Side-chain swaps in an antibody Fv against a DUF4286 family protein

The starting design is an antibody Fv that sits against a mostly helical patch of a DUF4286 family protein from an Alphaproteobacteria bacterium. All structures and binding effects described here are inferred by computation, not observed in experiments.

Target sequence: MIGSEWLLVVTVDVDADVEADWNTWYDTVHAPDALACPGVRNCVRLVDERPARVRGMDSRPGDNGRAYITIYEIDGPHVLETKEFQAMRGWAHFADKVRSTTRCYRTTRKEFARR

Starting Fv: VH: QVQLVQSGAEVKKPGSSVKVSCKASGGTLKYSRFSWVRQAPGQGLEWMGWITRFPGKANYAQKFQGRVIITADESSNTAYMELNSLKSEDTAVYYCAKLWLVKDSYGNPTPIFVMDIWGQGTMVTVSS VL: DIVLTQTPLSLPVSLGDQASISCRSSQSLLQSNGINALHWYLQKPGQSPKLLIYKASDRASGVPDRFSGSGSGTDFTLKISRVEAEDLGVYFCSQSAVLHSITFGAGTKLELK

Co-folded model of the target and the binder:
């Protein structure tokens, strides 16, 4: 399933009141701009089907923003340093409405088969 | 249906500036992208740059870097192109166009853009 | 910048003729997702350009099937099977393979003999 040696994984908790607008922006502006950067091969977005309990261990009632993951298959960590990638990164007007982490991963090449 | 209506023709002196507007109507175009293209009389098309309506960051063709300013007003669905230090060779029709993201076979947006809706054009004449 | 070279620059025809216009790119326009980032626009006299063909071969909404686009990589062709009076004008190929560098061919004027 994972075809690239390198992945860029972005984890985001987004405030509920901007979630719909943030997803529209992500899908129509942010992800296409990322895919246009040299060395970015593809992009998949995932959403948590449950509240992000791990991040909100002392969560309060009614704080129910969703957690998302974006996985980019990239050519290598040098992609993050290109002028194109640095120009597109960031959360725009959503910056104080999201909490995010970004990590660059390399496969261990250990893929365990069923059977 | 979306329509793009541009401001009227302008006559300018060399060394001055022009600011052309392009208003989108017929729908809400929240994260739309607008491109500017010019055409000198009897000549071909020349891409000048584009802007995402929000967050409003423009990208410019190298030829126009430093002379053109592309902006957008999100509340009025209007994009603007300002060209400074005008010369006689800047005499042209200036078009705005809405960019459309080409979709792949799964319906997902790609970073491939086409100009699907064009404004009527604005003639800018620069004469001394 | 990606240079697009159109041939011919002028194409005189009689109504009912077949017409063929070539666009050659200085770099491949085939993207990793299998899509060619090459598009065709028609500018009729006195009008704004209009999208005719995108992704090398897909017709825009309302474009008759006498228009067909073909090619991949660096060599692309637009064909008109039977030219009608409404088809006269200037045809431009355009590429959007590089995000910040949209370019056009010089145009091919389709005109009556």
């Amino acid at each position: 399933m994972i075809g690239s040696e390198w992945l860029l994984v972005v984890t985001v908790d987004v405030d509920a009141d901007v979630e719909a607008d943030w997803n529209t922006w992500y899908d129509t502006v942010h992800a296409p701009d990322a895919l246009a950067c040299p060395g970015v091969r593809n992009c998949v977005r995932l959403v948590d089907e449950r509240p992000a309990r791990v991040r909100g261990m002392d969560s309060r009632p009614g704080d129910n923003g969703r957690a998302y993951i974006t996985i980019y298959e990239i050519d290598g960590p040098h992609v993050l340093e290109t002028k194109e990638f640095q120009a597109m990164r960031g959360w725009a007007h959503f910056a104080d409405k999201v909490r995010s982490t970004t990590r660059c991963y390399r496969t261990t090449r250990k893929e365990f088969a069923r059977r | 249906q979306v329509q793009l209506v541009q401001s009227g023709a302008e006559v300018k002196k060399p060394g001055s500036s022009v600011k052309v507007s392009c208003k989108a109507s017929g729908g809400t175009l929240k994260y739309s992208r607008f491109s500017w293209v010019r055409q000198a009389p009897g000549q071909g098309l020349e891409w000048m740059g584009w802007i995402t309506r929000f967050p409003g960051k423009a990208n410019y063709a190298q030829k126009f870097q430093g002379r053109v300013i592309i902006t957008a007003d999100e509340s009025s669905n209007t994009a603007y192109m300002e060209l400074n230090s005008l010369k006689s060779e800047d005499t042209a029709v200036y078009y705005c166009a809405k960019l459309w993201l080409v979709k792949d076979s799964y319906g997902n947006p790609t970073p491939i853009f086409v100009m699907d809706i064009w404004g009527q054009g604005t003639m800018v004449t620069v004469s001394s | 910048d990606i240079v697009l070279t159109q041939t011919p620059l002028s194409l005189p025809v009689s109504l009912g003729d077949q017409a063929s216009i070539s666009c050659r790119s200085s770099q491949s326009l085939l993207q990793s997702n299998g899509i060619n980032a090459l598009h065709w626009y028609l500018q009729k006299p006195g009008q704004s350009p209009k999208l005719l063909i995108y992704k090398a071969s897909d017709r825009a909404s309302g474009v008759p099937d006498r228009f067909s686009g073909s090619g991949s990589g660096t060599d692309f062709t637009l064909k008109i099977s039977r030219v009608e009076a409404e088809d006269l004008g200037v045809y431009f190929c355009s590429q959007s393979a590089v995000l910040h560098s949209i370019t056009f061919g010089a145009g091919t004027k389709l005109e009556l003999k």

Heavy-chain residues carry the prefix H:, light-chain residues L:, and target residues none. Numbering runs sequentially along each chain, not by an antibody scheme.

The heavy chain makes most of the initial contacts. In CDR-H1, H:Lys30 forms a salt bridge with Asp21, while H:Tyr31 hydrogen-bonds to that aspartate and lies against Thr24, Trp25, Val29 and the loop residue His93. H:Arg33 pairs with Asp33 and hydrogen-bonds to the backbone of Thr28 and Val29. From CDR-H2, H:Thr52 meets Val29 and H:Phe54 meets His93. In CDR-H3, H:Leu101 covers Thr28 and Pro32, and H:Pro111 covers Leu35 and Ala36. The light chain reaches Ala36 through L:Leu99.

Each mutant is built on, and compared with, the best design so far, which I call the template.

1. According to the structural model, swapping H:proline 109 to glutamate decreases binding. This CDR-H3 proline only grazes Asp27 and Pro32, yet the mutant has no reliable placement on the target. Proline restricts backbone motion, so it may be holding the loop in shape, and a carboxylate near Asp27 could add repulsion. The template stays.

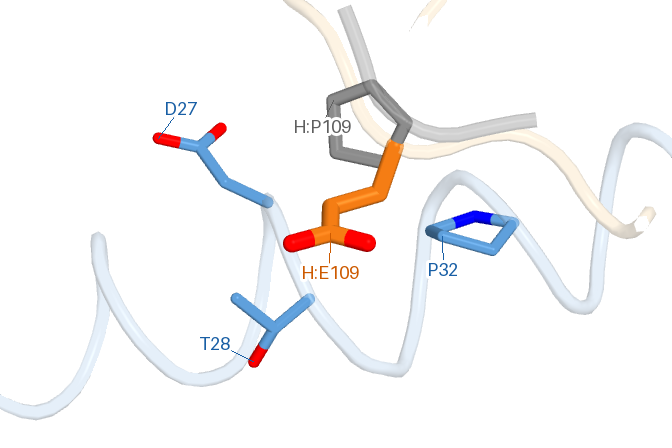
H:Proline 109 to glutamate near Asp27, Thr28 and Pro32, with the old side chain in gray, the new one in orange and target residues in blue. In every panel, a dashed line is a polar contact in that particular model; the text counts only contacts that most of the models share.

2. The mutant with L:valine 98 to isoleucine behaves in the prediction much like the template. Neither side chain makes a persistent target contact from this CDR-L3 position, so the extra carbon seems to have nothing to engage. Valine is retained.

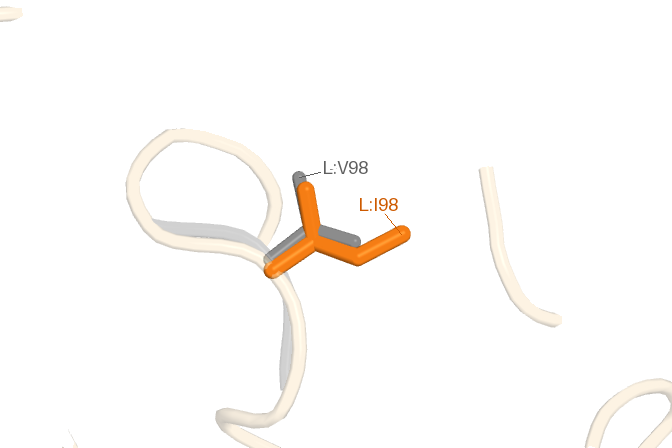
L:Valine 98 to isoleucine, with no target residue near enough to draw.

3. Next door is L:leucine 99 to isoleucine, and here computed binding is on par with the template's. Both isomers rest against Ala36. That small hydrophobic contact apparently tolerates either branching pattern, and leucine stays.

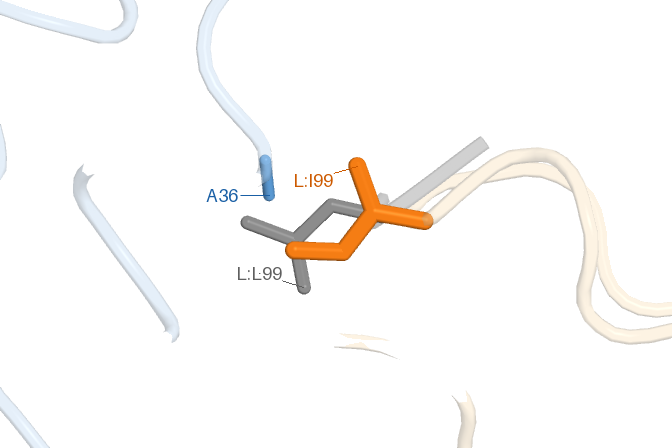
L:Leucine 99 to isoleucine beside Ala36.

4. In the model, combining H:tyrosine 31 to arginine, H:proline 111 to phenylalanine and L:serine 32 to asparagine greatly decreases binding. No convincing complex emerges. The swaps remove the tyrosine ring from its site among Asp21, Trp25, Val29 and His93, put a bulky group where proline meets Leu35 and Ala36, and alter a CDR-L1 residue that brushes Arg41. I suspect the tyrosine, given its extensive contacts, but this mutant cannot separate the three. None is kept.

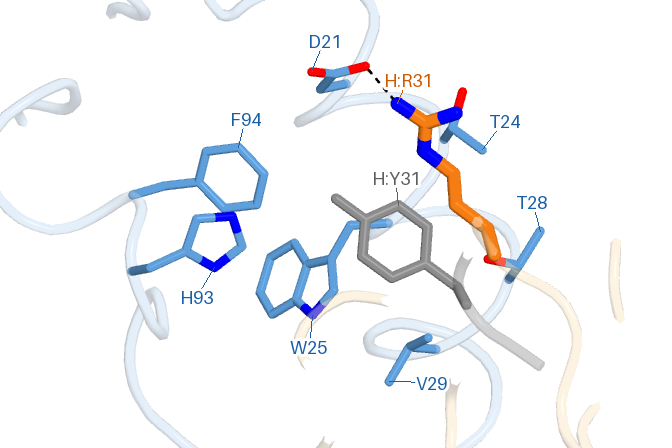
H:Tyrosine 31 to arginine among Asp21, Thr24, Trp25, Val29 and His93.

5. With H:arginine 33 to proline, the Fv is predicted to be a severely compromised binder, with no dependable orientation on the target. Proline can replace neither the salt bridge to Asp33 nor the hydrogen bonds to the Thr28 and Val29 backbone, and it may also distort CDR-H1. As a lone swap, it shows that this position matters in the model. Arginine stays.

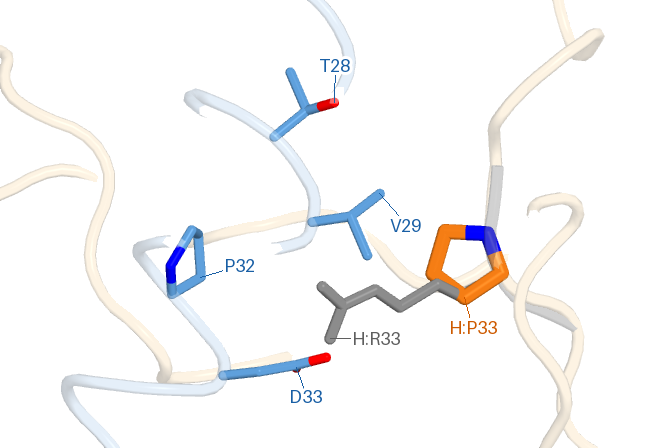
H:Arginine 33 to proline, overlaid on the template's pose near Thr28, Val29, Pro32 and Asp33.

6. Here we have H:arginine 33 to tryptophan, H:phenylalanine 54 to serine and L:leucine 99 to tyrosine, and expected binding is far weaker than the template's. The model settles on no trustworthy arrangement. The charge facing Asp33 is gone, as is the ring against His93, and a larger side chain now faces Ala36. Losing the arginine could be enough, judging by the previous mutant, though the other swaps may contribute. All are dropped.

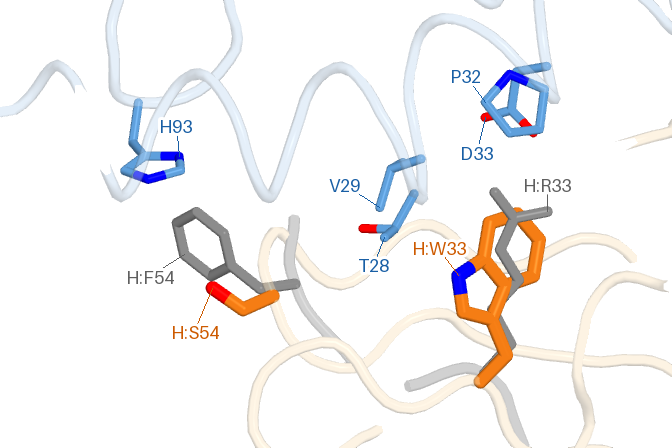
H:Arginine 33 to tryptophan and H:phenylalanine 54 to serine, overlaid on the template's pose near Val29, Asp33 and His93.

7. According to the model, a CDR-H2 set of H:arginine 53 to leucine, H:proline 55 to alanine and H:lysine 57 to proline increases binding. Positions 53 and 57 have no lasting target contact before or after, and position 55 only skims Trp25 in both. The changes appear in other residues: H:Phe54 trades its packing on His93 for a backbone hydrogen bond to it, and H:Arg33 loses its hydrogen bonds to the Thr28 and Val29 backbone. Moving a proline and removing two positive charges may reshape the loop, but the contacts do not clearly explain the gain, and no single swap can be credited. This mutant becomes the template.

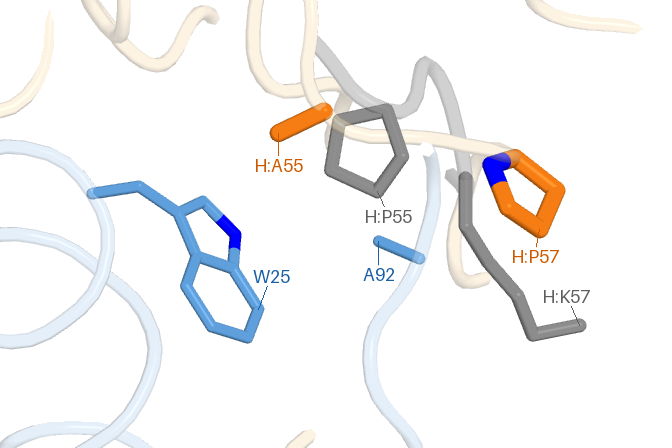
H:Proline 55 to alanine and H:lysine 57 to proline, shown with Trp25 and Ala92.

8. The mutant carrying L:leucine 99 to histidine is modelled as roughly equivalent to the new template. Leucine by now touches Asp33 and Glu84 as well as Ala36. Histidine keeps only Ala36, and the hydrogen bond from H:Phe54 to His93 disappears. These losses cost surprisingly little, which again suggests some latitude at position 99. Leucine remains.

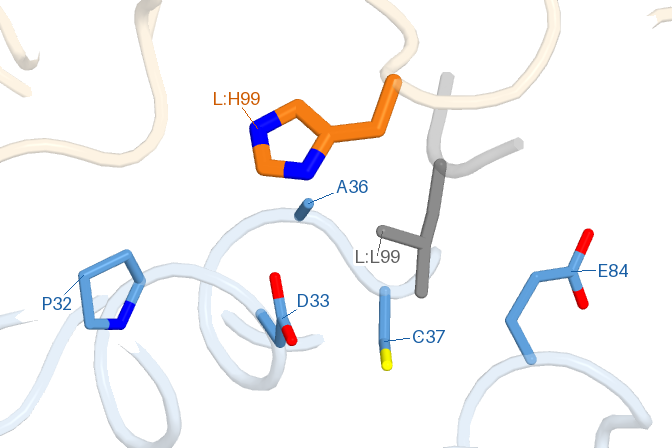
L:Leucine 99 to histidine near Asp33, Ala36 and Glu84.

9. For L:histidine 100 to methionine, predicted binding is stronger than the template's. Histidine scarcely reaches Ala87, whereas methionine lies against both Glu84 and Ala87. Its neighbours engage too, L:Val98 with Pro38 and Glu84, and L:Leu99 with Met88. A flexible, nonpolar side chain probably fits this helix better than a polar ring and lets CDR-L3 settle closer. The swap joins the template.

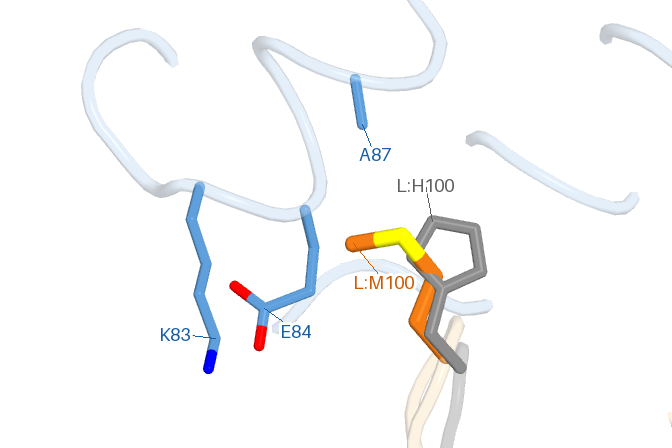
L:Histidine 100 to methionine beside Lys83, Glu84 and Ala87.

10. Taken together, H:proline 111 to isoleucine, H:phenylalanine 113 to tyrosine and L:serine 32 to tyrosine decrease binding in the model. Isoleucine keeps Leu35 but gives up Ala36, and position 113 still makes only glancing contacts. L:Tyr32 leans on Val40 and Arg41 but lacks the hydrogen bond that serine now makes to the Arg41 backbone. Meanwhile L:Val98 comes away from Pro38 and Glu84, and L:Leu99 from Asp33. Looser CDR-L3 packing may explain the decline, though I cannot assign it to one swap. The template stands.

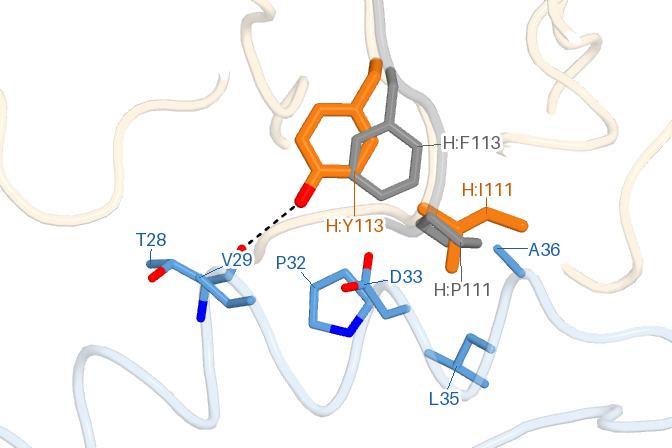
H:Proline 111 to isoleucine and H:phenylalanine 113 to tyrosine near Pro32, Asp33, Leu35 and Ala36.

11. With H:leucine 101 to methionine, the design is computed to be a poorer binder. In this template leucine contacts Pro32, and methionine adds Thr28. Elsewhere, however, H:Thr52 leaves Val29, L:Val98 leaves Pro38, and H:Phe54 loses its hydrogen bond to His93. The longer side chain may shift how the whole Fv sits, offsetting its local gain. Leucine is kept.

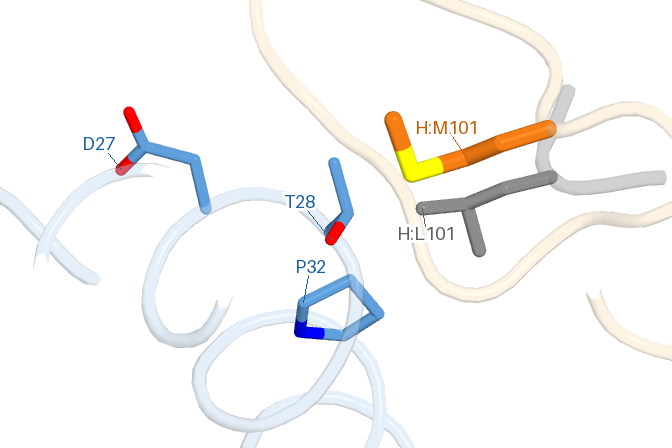
H:Leucine 101 to methionine near Asp27, Thr28 and Pro32.

12. This mutant combines H:tyrosine 31 to glutamate, H:threonine 52 to arginine and L:serine 32 to arginine, and its predicted binding is much weaker than the template's. It finds no credible binding mode. The tyrosine, now hydrogen-bonded to both Asp21 and His93, gives way to an acid near an acid. One arginine replaces a small residue against hydrophobic Val29, and the other brings positive charge toward Arg41. Any of these could be responsible, and none goes forward.

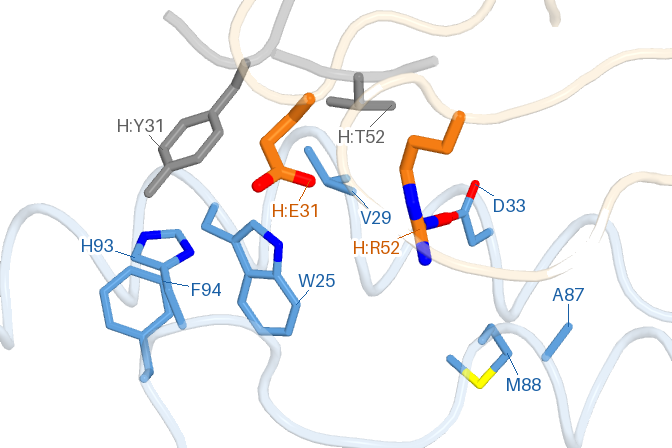
H:Tyrosine 31 to glutamate and H:threonine 52 to arginine, shown with Trp25, Val29, Asp33 and His93.

13. The model indicates that H:proline 109 to glutamine decreases binding. Glutamine keeps a faint contact with Asp27 and loses the one with Pro32. Since a neutral amide is also unfavorable here, charge repulsion cannot be the general explanation. Both swaps at this position fit the idea that proline shapes CDR-H3, and it stays.

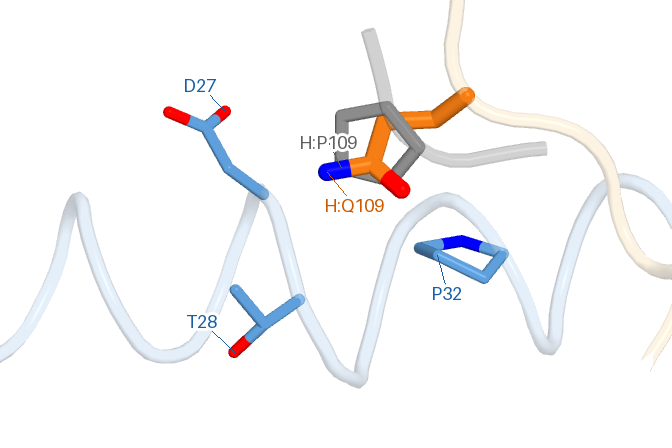
H:Proline 109 to glutamine near Asp27, Thr28 and Pro32.

14. The mutant with H:phenylalanine 113 to arginine behaves in the model as an improved binder. The ring only brushes Pro32, Asp33 and Ala36. Arginine forms a salt bridge with Asp33, alongside that of H:Arg33, and hydrogen-bonds to the Thr28 backbone. These polar groups seem to suit a long, positive hydrogen-bond donor well enough to outweigh the loss of H:Thr52's contact with Val29. This becomes the template.

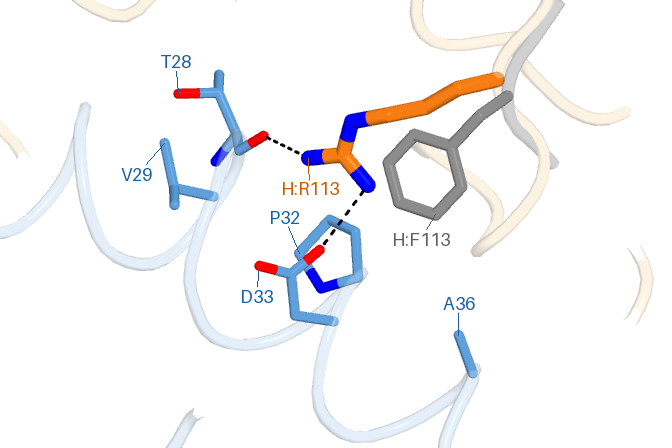
H:Phenylalanine 113 to arginine near Thr28, Pro32, Asp33 and Ala36.

15. With H:threonine 110 to valine, H:proline 111 to methionine and L:serine 32 to tyrosine, expected binding is about level with the template's. Valine stays peripheral, skirting Asp27, Thr28 and Pro32. Methionine gives up proline's packing on Leu35 and Ala36 and makes a backbone-to-backbone hydrogen bond with Thr28. Tyrosine exchanges serine's hydrogen bond to the Arg41 backbone for one to Asp75, and rests on Val40 and Arg41. The gains and losses may simply cancel, and the template is unchanged.

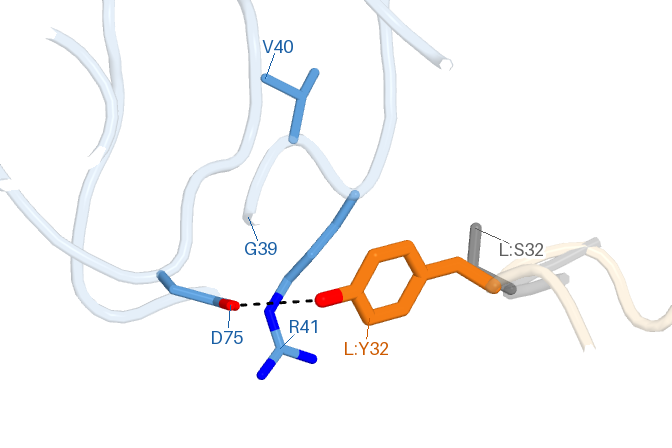
L:Serine 32 to tyrosine near Gly39, Val40, Arg41 and Asp75.

The best design overall is mutant 14, which carries H:Leu53, H:Ala55, H:Pro57, H:Arg113 and L:Met100. It is predicted to bind far better than the starting Fv, with a confidently modelled interface.

Final Fv: VH: QVQLVQSGAEVKKPGSSVKVSCKASGGTLKYSRFSWVRQAPGQGLEWMGWITLFAGPANYAQKFQGRVIITADESSNTAYMELNSLKSEDTAVYYCAKLWLVKDSYGNPTPIRVMDIWGQGTMVTVSS VL: DIVLTQTPLSLPVSLGDQASISCRSSQSLLQSNGINALHWYLQKPGQSPKLLIYKASDRASGVPDRFSGSGSGTDFTLKISRVEAEDLGVYFCSQSAVLMSITFGAGTKLELK

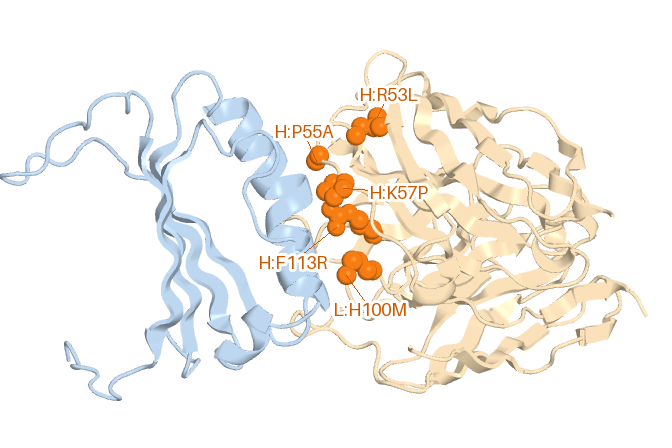
The final complex, with the target in pale blue, the Fv in pale orange and the side chains that differ from the start as orange spheres.

For this target, the predictions favor positive charge facing the helical aspartates: H:Arg33 and H:Arg113 at Asp33, and H:Lys30 at Asp21, although the lysine is never varied. They favor keeping H:Tyr31, whose ring and hydroxyl suit the site formed by Asp21, Trp25, Val29 and His93, with the caveat that it is only swapped alongside other residues. Nonpolar side chains carry much of the rest, with H:Leu101 on Thr28 and Pro32, H:Pro111 on Leu35 and Ala36, and L:Val98, L:Leu99 and L:Met100 spanning Ala36, Pro38 and the helix from Glu84 to Met88. The CDR-H2 swaps are best kept as a set, with H:Phe54's backbone meeting His93, while L:Ser32 supplies a hydrogen bond to the Arg41 backbone.

The models argue against removing H:Arg33, putting charged residues in place of H:Tyr31, lengthening H:Leu101 to methionine, or exchanging H:Pro109 for a flexible polar residue. Modest swaps at L:98 and L:99 appear tolerated but bring no predicted gain.